# Designing a minibinder against a bacterial peroxidase

The target is a bacterial peroxidase, possibly just one domain of it. The binding site is a largely hydrophobic helical surface with polar edges, bordered by the loop at the chain's C-terminal end.

Target sequence: MVSALQADYRTAPITEPERVMLDYVAQLTCDATRITPQDHARLHEVGFDDQAILQITLIASWFNYINRVADALGVGRD

The binder has 70 residues and three helices.

Starting binder sequence: QLLISTYIAFKAAEKAETEEDIEEVTEIIVSLAREAIGLDDGSEDEEFDEFLQESALTLATTVLFIKSLN

This is the structural model for those sequences.
């Protein structure tokens, strides 16, 4: 399951809650200032409580953070 | 890629229950981060690798701590 999702996310059998979560992560990555209470309500509707939303937000933000740090320091170039 | 990494890390953390599981979650997060930034297995930047490991451990610890507050 994990490897299949890594290789071909778009064809993996994902549930509606998983799709809602990924949409949230995409918005957070693109422009976090556009996240609204309605986005949180959507996550709640599909079963994510406030603690899960915090966990997802921290993880997604960390990957954005590490990508920016690596880019700024030139790590991984060449 | 970032979406996939977040999903994988969240699912791993969701299953984790013990301090030993923190190490497993950390290793998953480090592996995902190295792939995302394009590090190969032959990387010689030990200071960055140490930073990455410590930062990922801090994240995994925090995520599991939040889970334990229930």
């Amino acid at each position: 399951m994990v490897s299949a999702l890594q290789a071909d996310y778009r064809t993996a059998p994902i549930t509606e809650p998983e799709r809602v979560m990924l949409d949230y992560v995409a918005q957070l990555t693109c422009d976090a200032t556009r996240i609204t209470p309605q986005d949180h309500a959507r996550l709640h509707e599909v079963g994510f409580d406030d603690q899960a939303i915090l966990q997802i937000t921290l993880i997604a933000s960390w990957f954005n953070y590490i990508n920016r740090v690596a880019d700024a320091l030139g790590v991984g170039r060449d | 890629q970032l979406l996939i990494s977040t999903y994988i890390a969240f699912k791993a953390a969701e299953k984790a229950e013990t301090e030993e599981d923190i190490e497993e979650v950390t290793e998953i997060i480090v592996s995902l981060a190295r792939e995302a930034i394009g590090l190969d297995d032959g990387s010689e930047d030990e200071e960055f690798d140490e930073f990455l490991q410590e930062s990922a451990l801090t994240l995994a610890t925090t995520v599991l701590f939040i889970k334990s507050l229930n």

All structures and binding outcomes here come from computation, not measurement. Each round mutates the working design, the best binder so far, and is compared with it.

## Round 1: L2M and L39R

Binder L2, in helix 1, rests on target F63 and N64, while binder L39, in a loop, touches target V75. What happens to predicted binding with L2M and L39R?

It likely stays put. M2 keeps leucine's partners, and R39 shifts to target G76. Methionine is a similar hydrophobe, and a loop may leave room for arginine's charge. Neither mutation is kept.

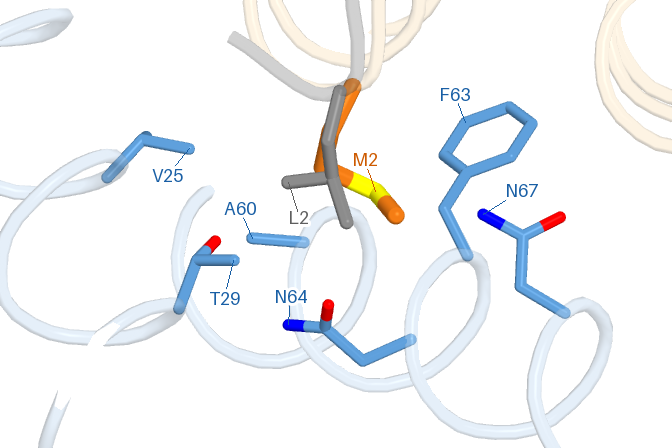
L2M is shown near target F63 and N64, with the old side chain gray, the new one orange and target residues blue. The close-ups each come from a single predicted structure, whose polar contacts are dashed; only those that persist from model to model count as bonds in the text.

## Round 2: A9T

Binder A9, in helix 1, only grazes target I59 and F63. Is A9T predicted to bind better, worse or the same?

About the same. Threonine's extra bulk reaches target I59, apparently adding too little to matter here. Alanine stays.

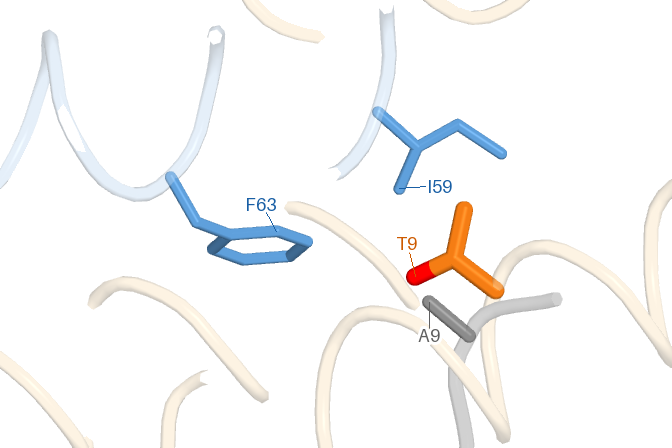
A9T is shown with target I59 and F63.

## Round 3: S5A

Binder S5, in helix 1, lies against target F63. What is S5A likely to do to modelled binding?

Likely nothing. A5 still meets that ring, so the hydroxyl seems dispensable. Binder A9 also settles onto target F63, and binder I66 gains a backbone hydrogen bond to target Q51, but the mutation is set aside.

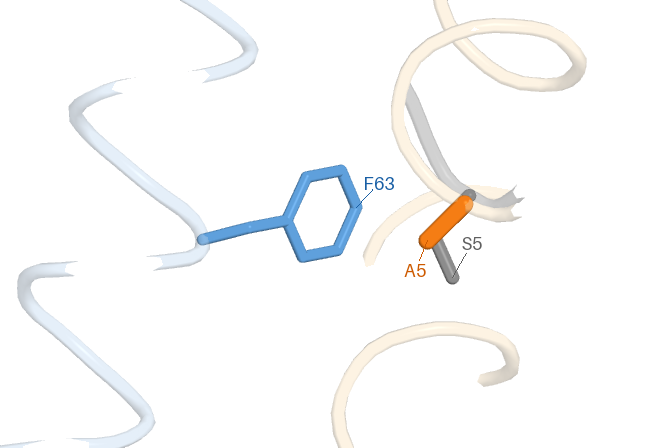
S5A is shown beside target F63.

## Round 4: I4L

Binder I4, in helix 1, touches target L5, Q6 and Y9. Is the predicted effect of I4L beneficial, detrimental or neutral?

Neutral. L4 has no lasting contact with the target, which suggests that isoleucine's contacts contribute little. The working design is unchanged.

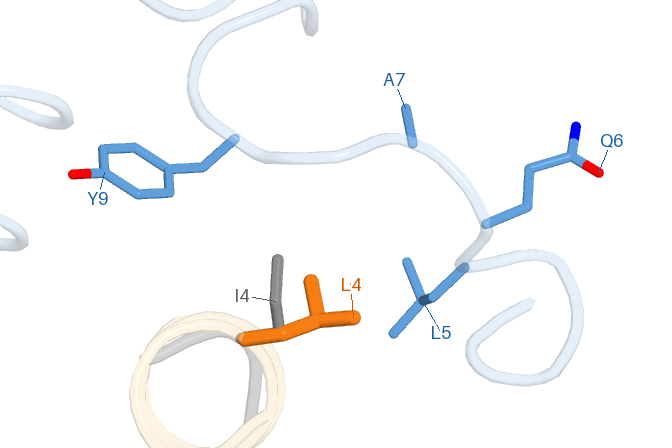
I4L is shown with target L5, Q6 and Y9.

## Round 5: Q1S

Binder Q1, just before helix 1, has no persistent target contact. How does Q1S compare with the working design in predicted affinity?

It outperforms it, and Q1S is carried forward. S1 makes no persistent contact either, although the distant binder I37 now meets target N67. Serine often caps the start of a helix and might steady this one, but the contacts do not explain the gain.

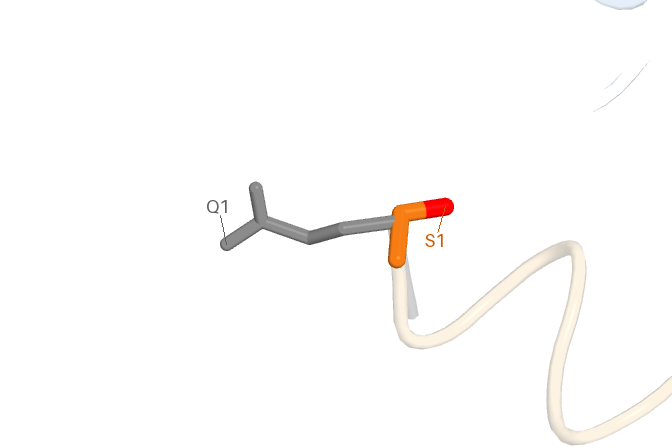
Q1S is shown with no target residue close enough to draw.

## Round 6: F10V

Binder F10, in helix 1, nestles among target F48, A52, Q55, I56 and I59. If built, would F10V be expected to bind better than the working design?

Probably not; they would be about even. V10 keeps target I56 and I59 and adds M21. Neighboring contacts rearrange, and binder K11 forms a salt bridge with target E18, perhaps offsetting the missing ring. Phenylalanine stays.

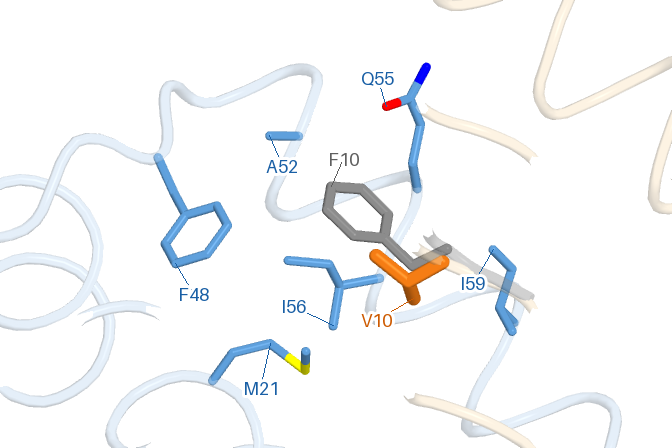
F10V is shown among target M21, F48, A52, Q55, I56 and I59.

## Round 7: A33K

Binder A33, in helix 2, sits against target W62. How does predicted binding respond to A33K?

It goes down, so the mutation is dropped. K33 touches target W62, F63 and I66 and hydrogen-bonds to N67. However, binder I37 loses target N67 and A70, and binder S55 loses its hydrogen bond to target W62. A long, charged side chain probably crowds this hydrophobic patch, costing more than its own contacts earn.

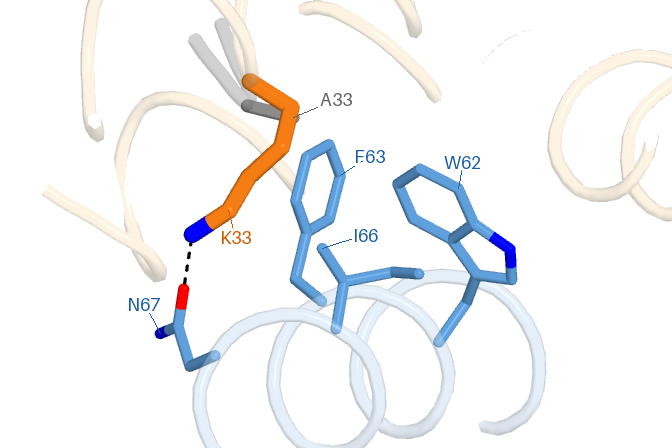
A33K is shown with target W62, F63, I66 and N67.

## Round 8: F10W

Binder F10 still occupies the hollow lined by target F48, A52, Q55, I56 and I59. Should F10W bind better, worse or the same in the model?

Much the same. W10 holds target F48, I56 and I59 but gives up A52 and Q55, and binder I37 leaves target N67. Since valine is also tolerated, hydrophobic contact with target I56 and I59 may matter more than size. F10 remains.

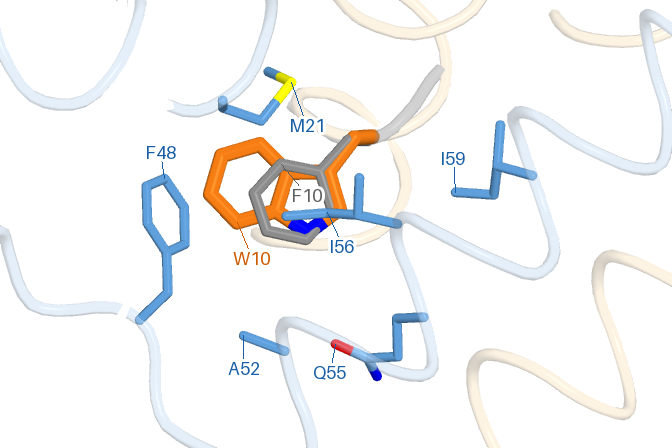
F10W is shown among target F48, A52, Q55, I56 and I59.

## Round 9: I29L

Binder I29, in helix 2, leans on target W62. What is I29L expected to do to binding?

Likely nothing. L29 keeps that contact and adds target F63. The two isomers seem to cover this aromatic surface comparably well, and isoleucine is retained.

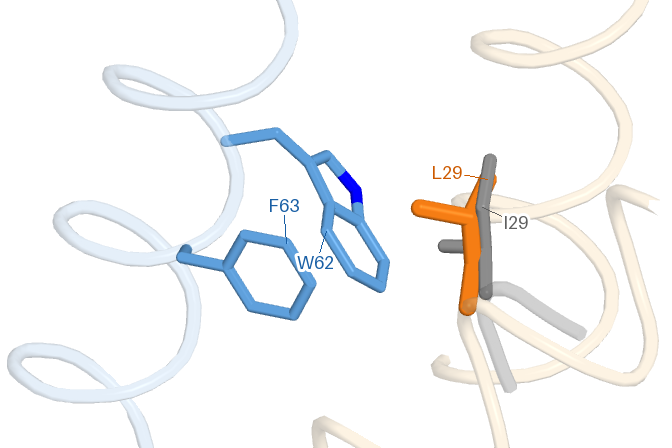
I29L is shown beside target W62 and F63.

## Round 10: Y7L and A9T

In helix 1, binder Y7 hydrogen-bonds to target E18 and touches E18 and M21, while binder A9 now rests on target F63. Are Y7L and A9T together predicted to be beneficial, detrimental or neutral?

Beneficial, and both join the working design. L7 gives up the hydrogen bond but contacts target Y9, E18, M21 and L22, while T9 meets target I59. Binder I8 reaches target Q6, and binder K11 forms a salt bridge with target E18.

Leucine plausibly suits this mostly nonpolar patch, leaving the glutamate available to lysine. Although A9T alone was neutral earlier, Y7L is never tried alone, so the credit belongs to the pair.

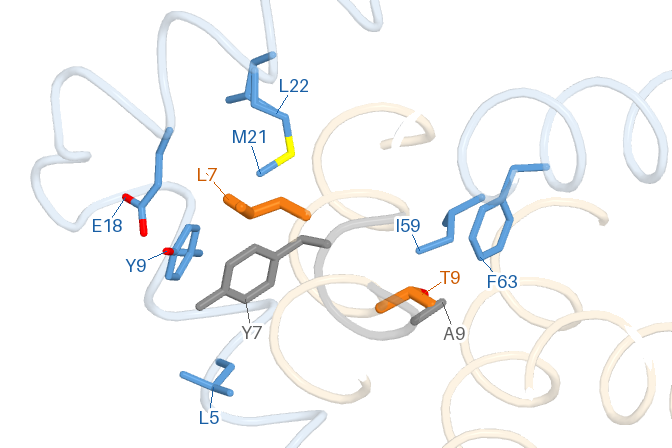
Y7L and A9T are shown with target Y9, E18, M21, L22, I59 and F63.

## Round 11: I29N and S55L

Binder I29 in helix 2 and S55 in helix 3 both touch target W62, and the serine hydrogen-bonds to it. With I29N and S55L, how does predicted affinity compare with the working design's?

It falls far short, and both are discarded. N29 still touches target W62, and L55 meets W62 and Y65, but the hydrogen bond is gone. Binder F48 and F51 lose target I66, with F48 moving to target V69, and binder I8 loses target Q6.

Asparagine puts a polar group where a hydrophobe sat, while leucine replaces a small hydrogen-bonding partner with bulk. Either or both could be responsible.

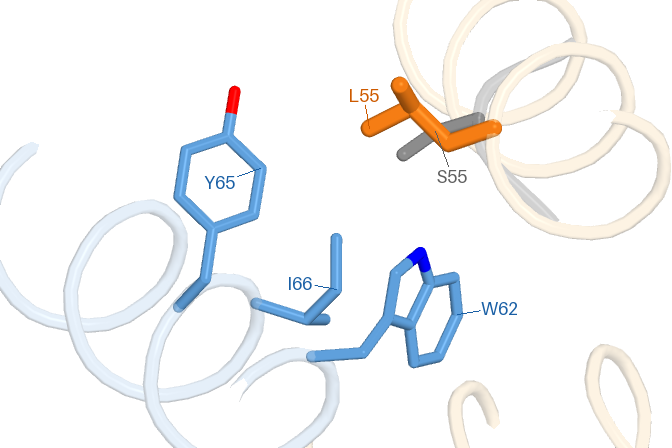
S55L is shown with target W62, Y65 and I66.

## Round 12: A33G

Binder A33 presses its methyl group against target W62. Would A33G be expected to beat the working design at binding?

Probably not; they would be roughly level. G33 only brushes target W62 and F63, while binder I37 gains target I66 and binder F48 gains target V69. Given the lysine result, leaving room here may matter more than making contact. Alanine stays.

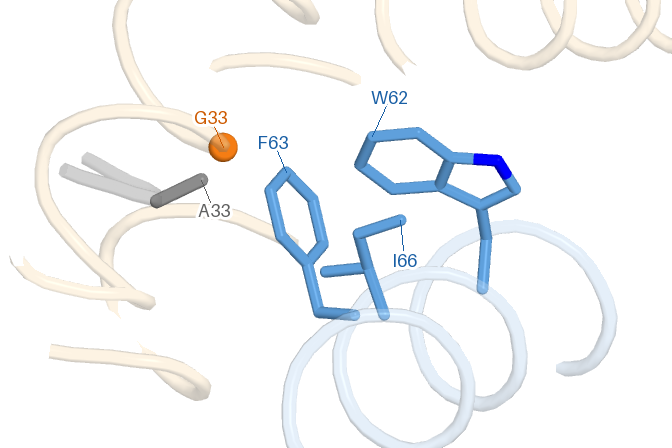
A33G is shown near target W62, F63 and I66.

## Round 13: F48M

Binder F48, in helix 3, spans target I66, A70 and V75. What becomes of predicted binding with F48M?

It likely holds steady. M48 retains only target V75, and binder L52 slips off target W62. The contacts do not explain why these losses cost so little. The mutation is not adopted.

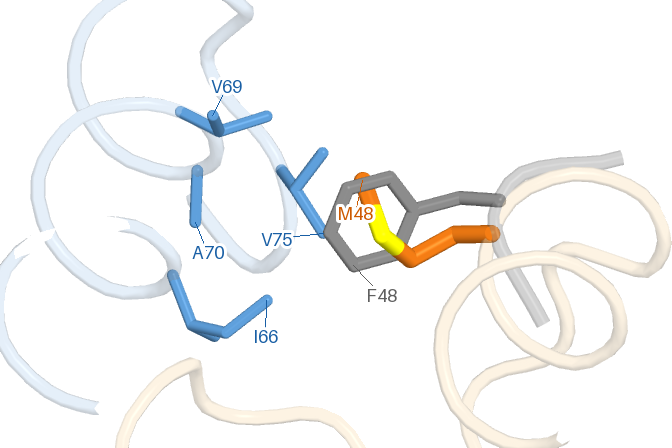
F48M is shown with target I66, V69, A70 and V75.

## Round 14: D45Y

Binder D45, in the loop before helix 3, barely reaches target V75. Is D45Y better, worse or the same for predicted binding?

Better, and it is carried forward. Y45 lies against target V75, G76 and D78, hydrogen-bonding to D78 and to the backbone of G74 and G76. Binder I37 also gains target V75.

Tyrosine offers both a ring and a hydroxyl, which probably suits a glycine-rich loop with accessible backbone. Removing a negative charge near target D78 may help too.

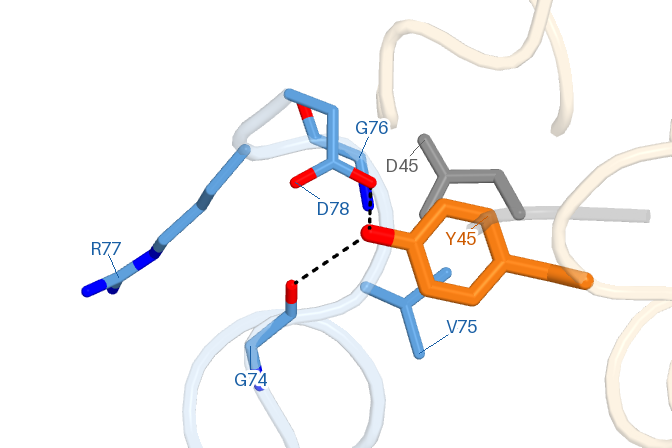
D45Y is shown against target G74, V75, G76, R77 and D78.

## Round 15: I4M and F51H

Binder I4 now touches target L5 and Q6, and binder F51, in helix 3, rests on target Y65 and I66. What are I4M and F51H likely to do to computed binding?

Likely nothing. M4 moves to target Y9, while H51 loses target I66 but hydrogen-bonds to Y65. Binder I37 and F48 gain contacts as binder L39 and L52 lose some, so the changes may balance. Neither mutation is kept.

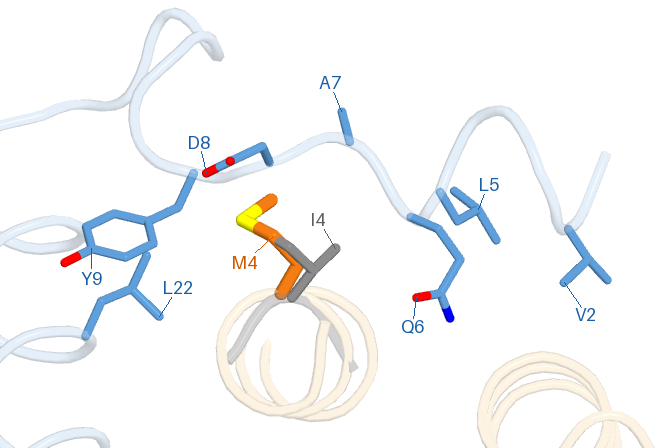
I4M is shown with target L5, Q6 and Y9.

## Round 16: S31E

Binder S31, in helix 2, has no stable contact with the target. Is S31E predicted to be beneficial, detrimental or neutral?

Neutral. E31 and its binder neighbor L32 both reach target V2, but glutamate forms no salt bridge, and touching the target's N-terminal tip seems to add little. Serine stays.

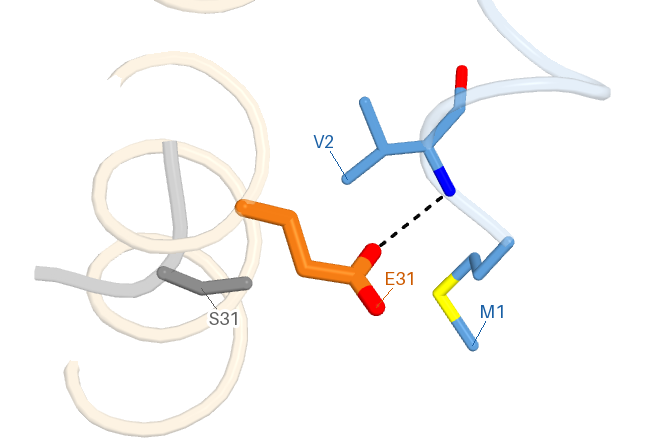
S31E is shown near target M1 and V2.

## The resulting design

The best design carries Q1S, Y7L, A9T and D45Y. It is predicted to bind far better than the starting design, with a confidently modelled interface.

Final binder sequence: SLLISTLITFKAAEKAETEEDIEEVTEIIVSLAREAIGLDDGSEYEEFDEFLQESALTLATTVLFIKSLN

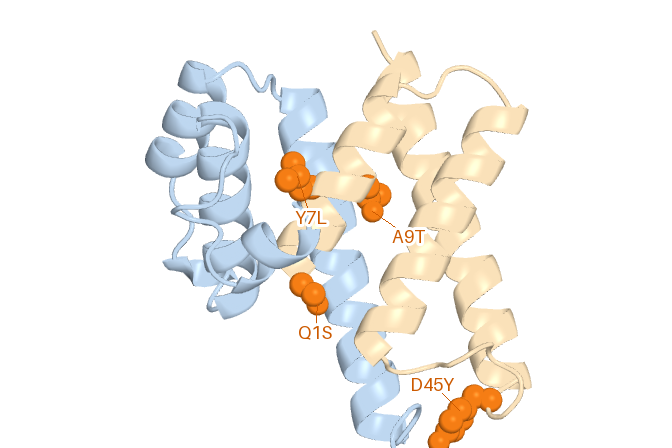
The whole complex is shown with the target pale blue, the binder pale orange and side chains that differ from the start as orange spheres.

## What this target wants from a binder

The predictions favor hydrophobic coverage of the target's helices. In helix 1, binder L2, L3, T6 and F10 cover the surface around target V25, I56, I59 and F63, with position 10 accepting hydrophobes of quite different sizes. They also favor binder L7 and T9 together, with K11 beside target E18. In helix 3, binder L59, V63 and I66 extend the interface toward target Q51, though these positions are untested.

Around target W62, the favored arrangement is an aliphatic residue at binder position 29, a very small one at 33 and a hydrogen-bonding serine at 55. The predictions argue against lysine at 33 and against combining asparagine at 29 with leucine at 55.

At the edges, they favor tyrosine at binder position 45, which engages the target's C-terminal loop, and serine at position 1, for reasons that remain unclear. Extra contacts alone do not reliably improve predicted binding, especially when they displace existing ones.